Q: The target is a helix-turn-helix protein from Alphaproteobacteria, possibly a single domain of it.

Target sequence: MTPEQCRAGRALVDWSRERLADASKVSHRTIVDFERGARAPRAGTLEALRHALEDLGVVFLASGEVKDGGPGVRLKKEG

Starting nanobody, numbered sequentially along the chain: QVQLAETGGGLVQPGGARTLSCAASESVSSMLIIGWYRQAPGKPRELVAEILRRGKLLYGDSLKGRFTISRDNAANTVNLQMNNLAPEDTALYYCNAFRFVNFRRAHYWGQGTQVTVSS

Computed backbone of the complex, before any changes:
């Protein structure tokens, strides 16, 4: 999960960073630093953030991955 | 269209208790989030408590330990037990629910029930 994907996931469910912090048990400061790209959090921290958003129905896609779901956006392929 | 109806408001003495109930026109288990907000005069609406689809409970920071949210599937209600009430808890209490409908956000609000704690 990238910082941009985290911001997009929060937008889909209309959550602030504070709401995500409460749900994920990850500190608000950690989320701010992650979403700004200031520091890469530990894998367990990323998993906690991702699970909190997935519990609300957010689907995260790897590059090129296709899954059933609603309308979304992604960057076009380079080249 | 989901309709939410709050009951249980009224006048209560300081230190008292009260249970609010939110009845929904559709299954409360179909909601991703269902819970309670409150708004005192001149203040912004704030989260009191909510239940996420998987059963996780979230409480507003100033309300921990005094309020308990629960879901009653048989009655199709979401209830807020309020204990040790103080004048600062005086507010209009709203039921709120959230889900996706055709991949779009759908938010539902009740009209609210007034809780007044005598000073």
């Amino acid at each position: 999960m990238t910082p941009e994907q985290c911001r997009a996931g929060r937008a889909l469910v209309d959550w602030s960073r504070e709401r995500l912090a409460d749900a994920s048990k990850v500190s608000h400061r950690t989320i701010v630093d992650f979403e700004r790209g200031a520091r890469a959090p530990r894998a367990g921290t990323l998993e906690a953030l991702r699970h909190a958003l997935e519990d609300l129905g957010v689907v995260f896609l790897a590059s090129g991955e296709v899954k059933d779901g609603g309308p979304g956006v992604r960057l076009k392929k380079e080249g | 269209q989901v309709q939410l109806a709050e009951t249980g408001g009224g006048l209560v003495q300081p230190g008292g208790a009260r249970t609010l109930s939110c009845a929904a026109s559709e299954s409360v288990s179909s909601m991703l989030i269902i819970g309670w907000y409150r708004q005192a005069p001149g203040k912004p609406r704030e989260l009191v408590a909510e239940i996420l689809r998987r059963g996780k409970l979230l409480y507003g920071d100033s309300l921990k330990g005094r309020f308990t949210i629960s879901r009653d599937n048989a009655a199709n209600t979401v209830n807020l037990q309020m204990n040790n009430l103080a004048p600062e808890d005086t507010a209009l209490y709203y039921c709120n629910a959230f889900r996706f409908v055709n991949f779009r956000r759908a938010h539902y609000w009740g009209q609210g029930t007034q809780v007044t704690v005598s000073s």

A: All structures here are models, and every effect on binding comes from a calculation on the interface, not from an experiment.

Q: With the starting nanobody as the reference, what do L32W, L52F and F103M do?

A: They are predicted to impair binding. In the reference, CDR1's L32 rests against target L56, CDR2's L52 against target W15, and CDR3's F103 against the target loop at G69, G70 and P71. The larger rings at 32 and 52 may crowd their sites, but the variant's placement is too uncertain to tell.

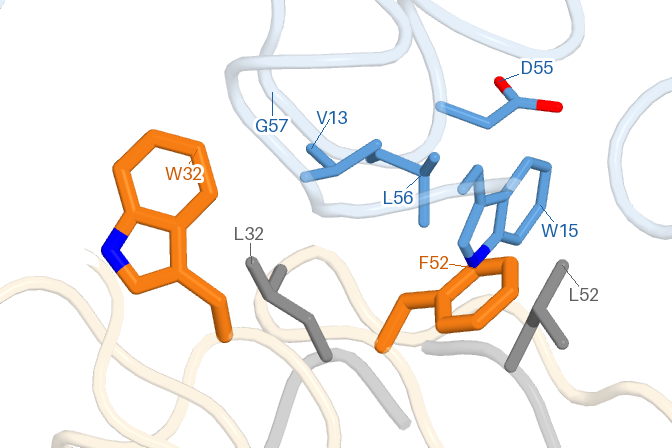
L52F and L32W near target W15 and L56, with old side chains gray, new ones orange and target residues blue. These views use one predicted model apiece and draw its polar contacts as dashes; only those that persist from model to model count as bonds in the text.

Q: What about L32M, F100Y and F103L?

A: This set is also predicted to impair binding. F100, in CDR3, normally lies against target V13, and tyrosine brings a polar hydroxyl to that nonpolar contact, while leucine removes the ring at 103. With no reliable model of the complex, neither these nor M32 can be singled out.

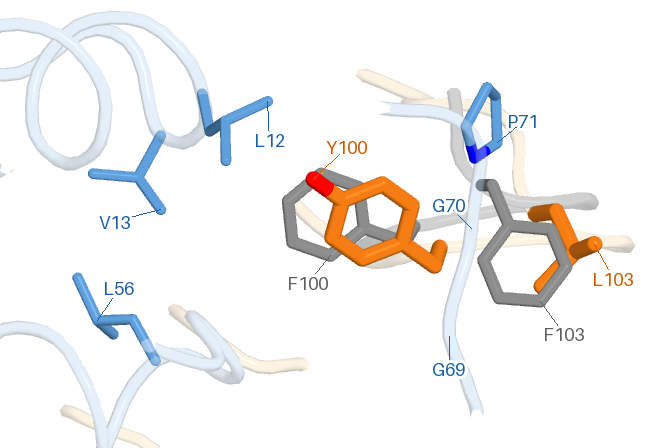
F100Y and F103L overlaid on the reference pose, near target V13, G69, G70 and P71.

Q: And F103H alone?

A: That one replacement is predicted to impair binding, and it leaves the docking uncertain. Glycines expose the target's backbone, which together with P71 offers a surface for a broad ring. Histidine may be too small and polar to cover it as phenylalanine does.

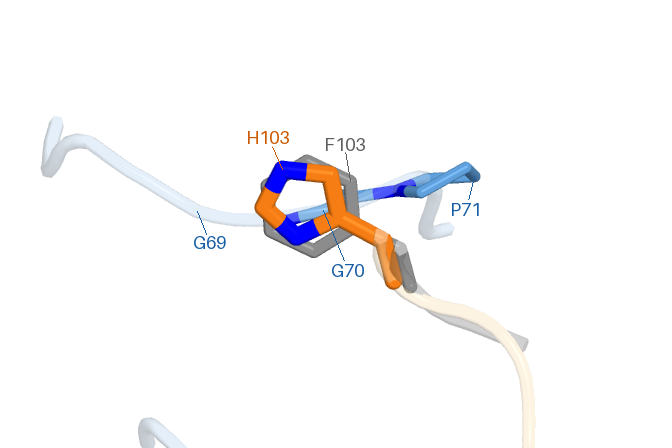
F103H beside target G69, G70 and P71.

Q: How do E50K, R53F and R54L fare in CDR2?

A: The prediction is impaired binding, without a dependable pose. The reference has salt bridges from E50 to target R19 and from R54 to target D55, and R53 hydrogen-bonds to the D55 backbone. The new side chains can make none of these, and K50 could repel R19, though the individual costs are unknown.

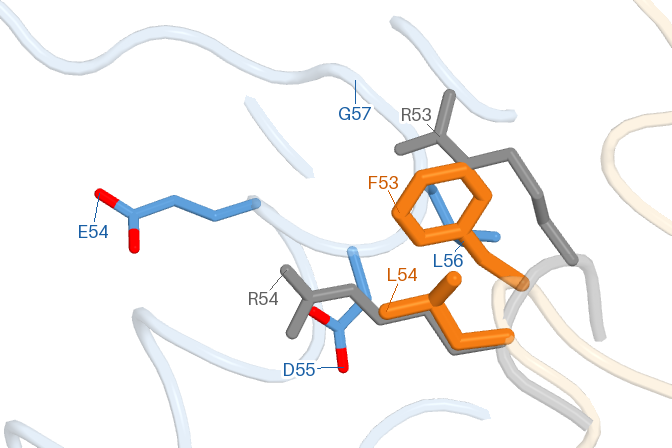
R53F and R54L overlaid on the reference pose, near target D55 and L56.

Q: What happens with F100W?

A: Predicted binding is essentially unchanged, so the reference stays. Tryptophan keeps the contact with target V13, reaches L12 and hydrogen-bonds to the L56 backbone. The binder's R105 also gains a bond to the target's L12 backbone, but its L52 loses touch with target W15. The gains and the loss may offset each other.

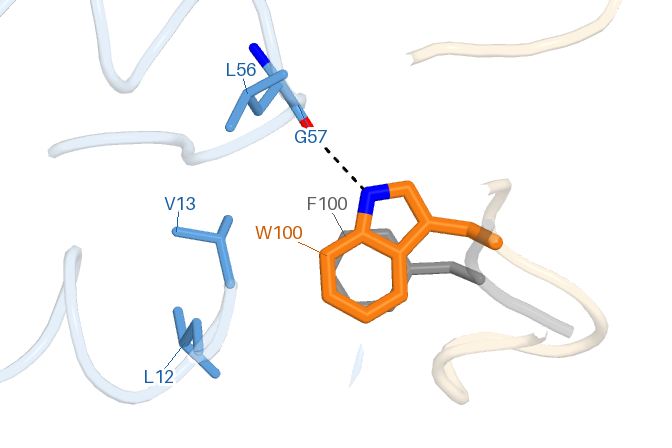
F100W among target L12, V13 and L56.

Q: What do I33L, F103L and R105G do together?

A: They are predicted to impair binding. In the reference, CDR1's I33 touches target W15 and L56, while CDR3's R105 lies along target V13 and D14 and hydrogen-bonds to the A11 backbone. Glycine removes that side chain and may loosen the loop, but the other replacements could also contribute, and the new contacts are unresolved.

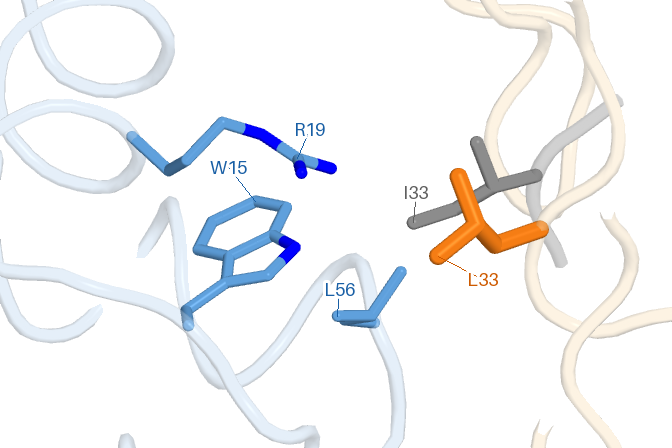
I33L near target W15 and L56.

Q: And R54Y, F98L and F100L?

A: Binding is predicted to be impaired. Tyrosine cannot keep the salt bridge to target D55. The leucines shrink two CDR3 side chains by target V13, which F100 contacts and F98 only grazes. Lost nonpolar coverage is a possible cause, though no trustworthy pose supports it.

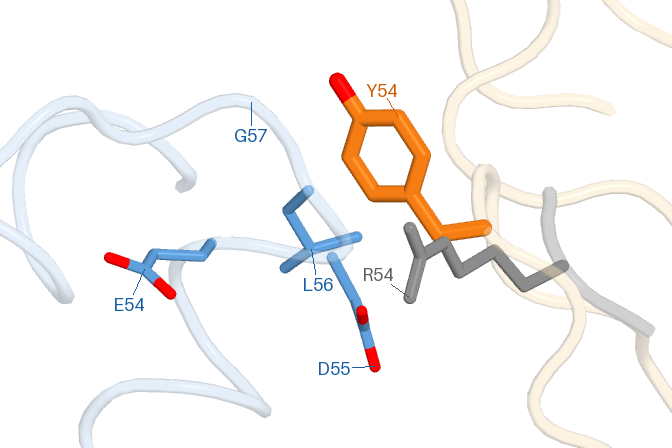
R54Y near target D55 and L56.

Q: What about L52W, R54Y and L58I?

A: This CDR2 variant is predicted to impair binding too, and its position on the target is unclear. Tryptophan may be too bulky beside target W15. Isoleucine moves the branch point of L58, which lies against D22 and A23 on a target helix, and the salt bridge from 54 is again sacrificed.

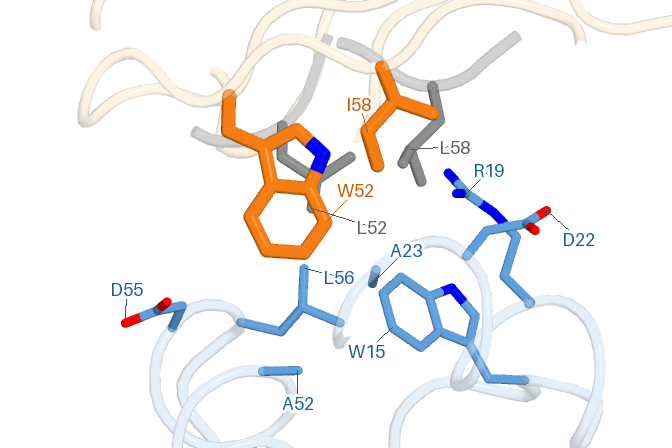
L52W and L58I near target W15, D22 and A23.

Q: How do I33Y, E50W and K56Q fare?

A: Together they are predicted to improve binding, and this variant becomes the reference. Y33 gives up target L56 but stays against W15 and adds a hydrogen bond to the V13 backbone. W50 trades the salt bridge for packing against target W15 and R19. Q56, in CDR2, keeps lysine's hydrogen bond to the target's A23 backbone, with less packing.

Elsewhere, framework Y37 loses its bond to target R19 as framework L47 moves against that residue. F100 reaches target L12, and CDR3's H107 bonds to target D14. Ring packing plus a backbone bond may explain the gain, but the credit is shared.

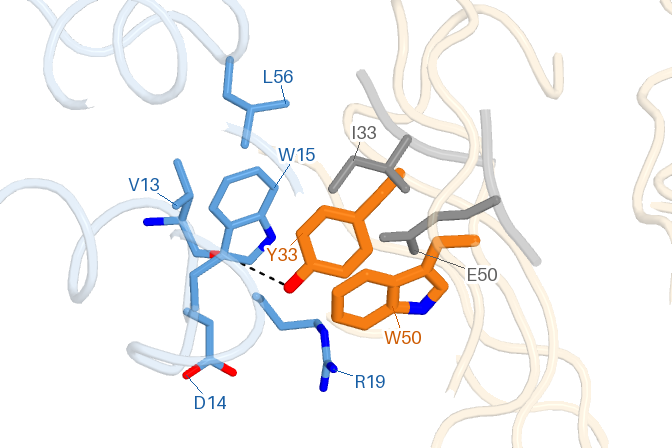
I33Y and E50W near target V13, W15 and R19.

Q: From there, what do L52A, F98Y and F100T do?

A: They are predicted to impair binding severely. In this reference, L52 meets target W15, F98 meets V13, and F100 covers L12 and V13. Alanine and threonine probably leave much of that nonpolar surface bare, and Y98 adds a hydroxyl nearby. The variant cannot be placed reliably enough to check.

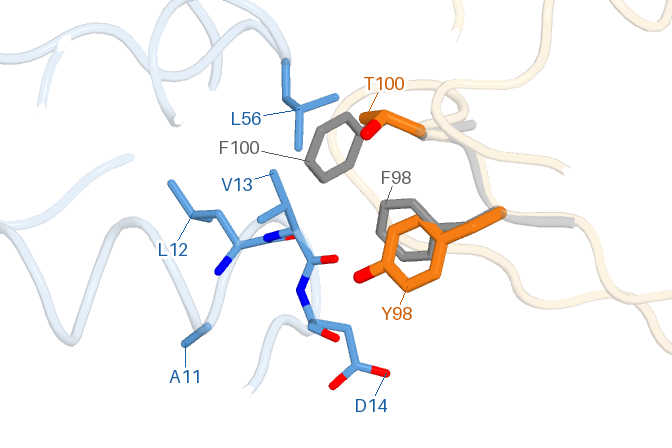
F98Y and F100T overlaid on the reference pose, near target L12, V13 and D14.

Q: And R54T, F103V and R105S?

A: Impaired binding is predicted, with the docking again in doubt. R105 now forms a salt bridge with target D14, touches L12 and bonds to the A11 backbone, a span serine cannot cover. Valine offers the glycine-proline loop little surface, and threonine cannot form a salt bridge with target D55. Any of these could matter.

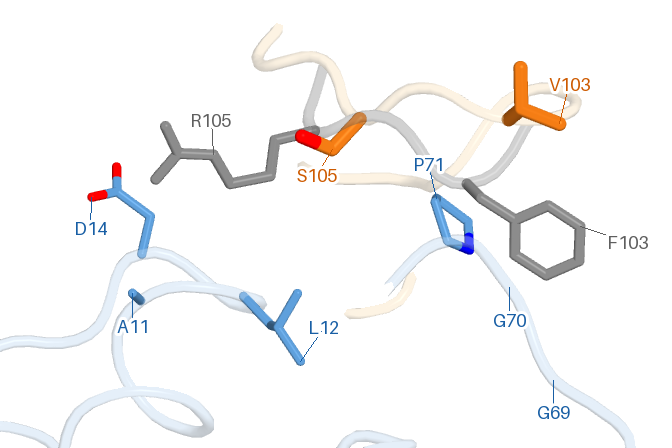
F103V and R105S near target A11, L12, D14, G69, G70 and P71.

Q: What does W50M do by itself?

A: It is predicted to improve binding and is carried into the reference. Methionine only brushes target W15 and R19, where tryptophan presses against both. Y33 gains a hydrogen bond to the target's D14 backbone, while R54 loses its salt bridge to target D55. A slimmer, flexible side chain may let Y33 settle more favorably, since position 50's own contacts do not explain the gain.

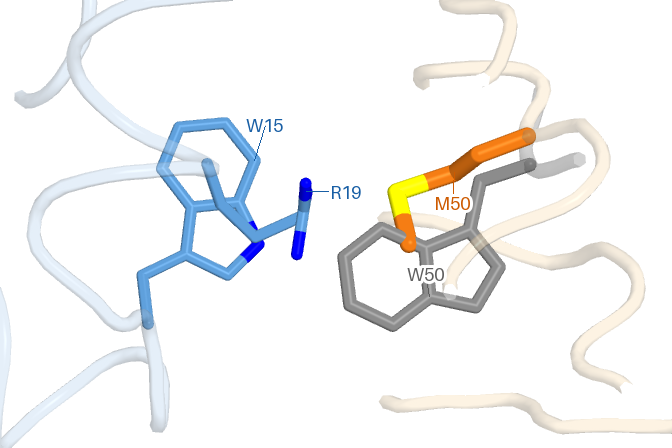
W50M beside target W15 and R19.

Q: And R54T on its own?

A: Predicted binding stays about level, and the replacement is not kept. Arginine and threonine both lie against target D55. With the salt bridge already absent from this reference, the positive charge seems to add little.

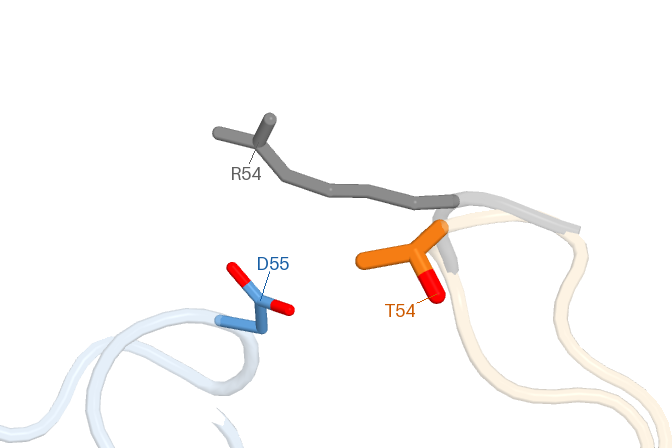
R54T next to target D55.

Q: What about L32K, R54T and F103Y?

A: The combination is predicted to improve binding, making it the new reference. Each position keeps its target partners: K32 meets L56, presumably through its hydrocarbon stretch, T54 meets D55, and Y103 covers G69, G70 and P71. Tyrosine preserves the six-membered ring that histidine lacks. R54T alone is neutral, which points toward the other replacements or their combination, but the contacts reveal no cause.

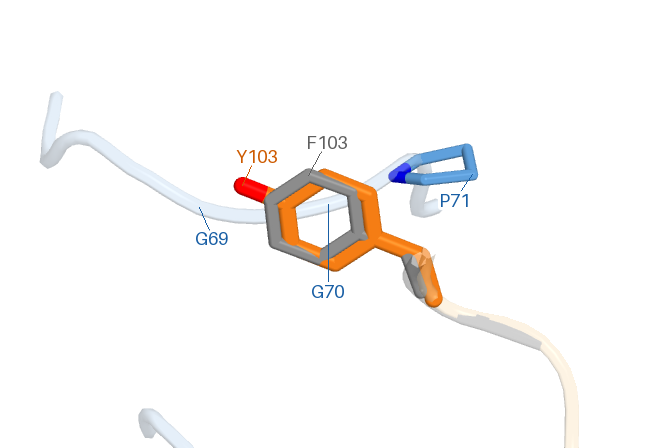
F103Y beside target G69, G70 and P71.

Q: How do F98Y, F100T and R105L fare in CDR3?

A: They are predicted to impair binding greatly, and no credible pose emerges. The reference's F98, F100 and R105 jointly cover the target from A11 to D14. Threonine shrinks the cover over L12 and V13, and leucine can supply neither arginine's salt bridge nor its hydrogen bond, so this patch is probably weakened at several points.

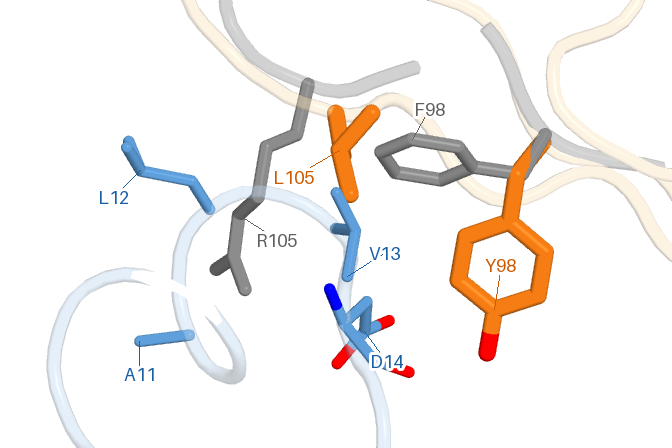
R105L and F98Y overlaid on the reference pose, near target A11, L12, V13 and D14.

Q: What happens with L58G?

A: This single replacement is predicted to impair binding sharply. Leucine lies against target D22 and A23, whereas glycine has no side chain to offer and may make the binder's strand more flexible. The complex becomes too uncertain to separate those effects.

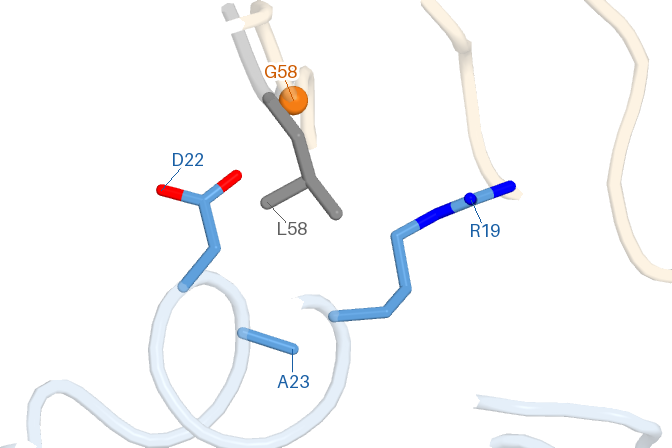
L58G near target R19, D22 and A23.

Q: And L52I, F98Y and F100W?

A: The prediction is strongly impaired binding, with the new contacts undetermined. Isoleucine changes the shape facing target W15, and Y98 adds a hydroxyl near target V13 and D14. F100W is neutral in the starting design but may not be here. F98Y recurs in severely impaired variants, which makes it suspect, though it never appears alone.

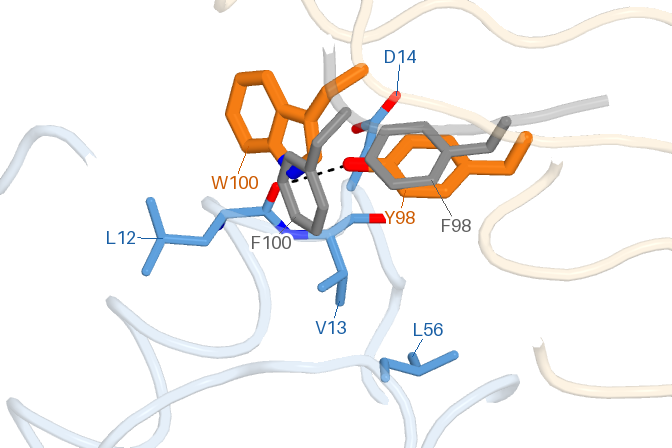
F98Y and F100W near target L12, V13 and D14.

Q: What do Y33M, T54P and L58Y do?

A: They are predicted to impair binding heavily. Methionine cannot reproduce Y33's hydrogen bonds to the target backbone at V13 and D14. Proline may distort CDR2 by target D55, and tyrosine may crowd target D22 and A23. Without a dependable model, these remain possibilities.

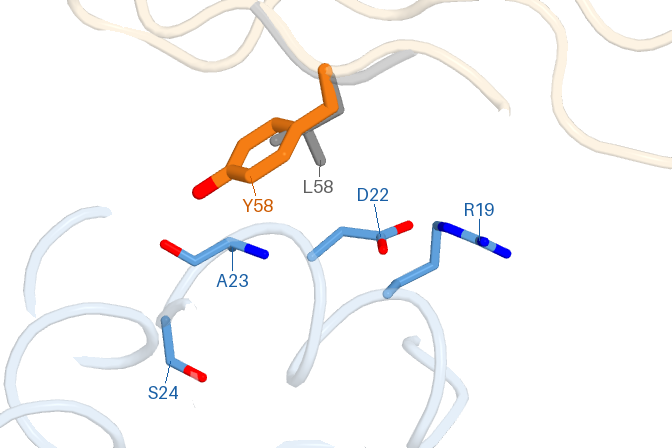
L58Y overlaid on the reference pose, near target D22 and A23.

Q: Which design comes out best overall?

A: The one carrying L32K, I33Y, E50M, R54T, K56Q and F103Y. It is predicted to improve binding greatly over the start, although its modelled interface is only moderately certain.

Final sequence: QVQLAETGGGLVQPGGARTLSCAASESVSSMKYIGWYRQAPGKPRELVAMILRTGQLLYGDSLKGRFTISRDNAANTVNLQMNNLAPEDTALYYCNAFRFVNYRRAHYWGQGTQVTVSS

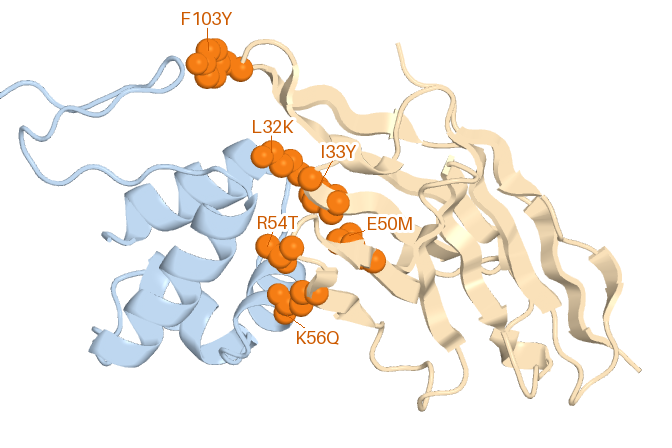
The final complex, with the target pale blue, the binder pale orange and side chains that differ from the start as orange spheres.

Q: What does this target want from a binder?

A: The predictions favor close coverage of the target from A11 to W15. Binder Y33 meets W15 and bonds to nearby backbone, L52 also meets W15, and aromatic rings at 98 and 100 cover V13 and its neighbors. R105 and H107 provide polar partners for target D14. Much of this rests on modelled contacts and grouped replacements.

Single replacements give firmer guidance, favoring leucine over glycine at 58, methionine over tryptophan at 50, and phenylalanine over histidine at 103, where tyrosine also fits. At the edges, the best design has K32 against target L56, T54 against D55 and Q56 bonded to the A23 backbone, and needs no salt bridge from 50 or 54.

The predictions argue against stripping the side chain at 58 and, less decisively, against shrinking 100, 103 or 105, reshaping L52 or adding a hydroxyl at 98. Framework D61 remains close to the like-charged target D22, a possible repulsion that no variant tests.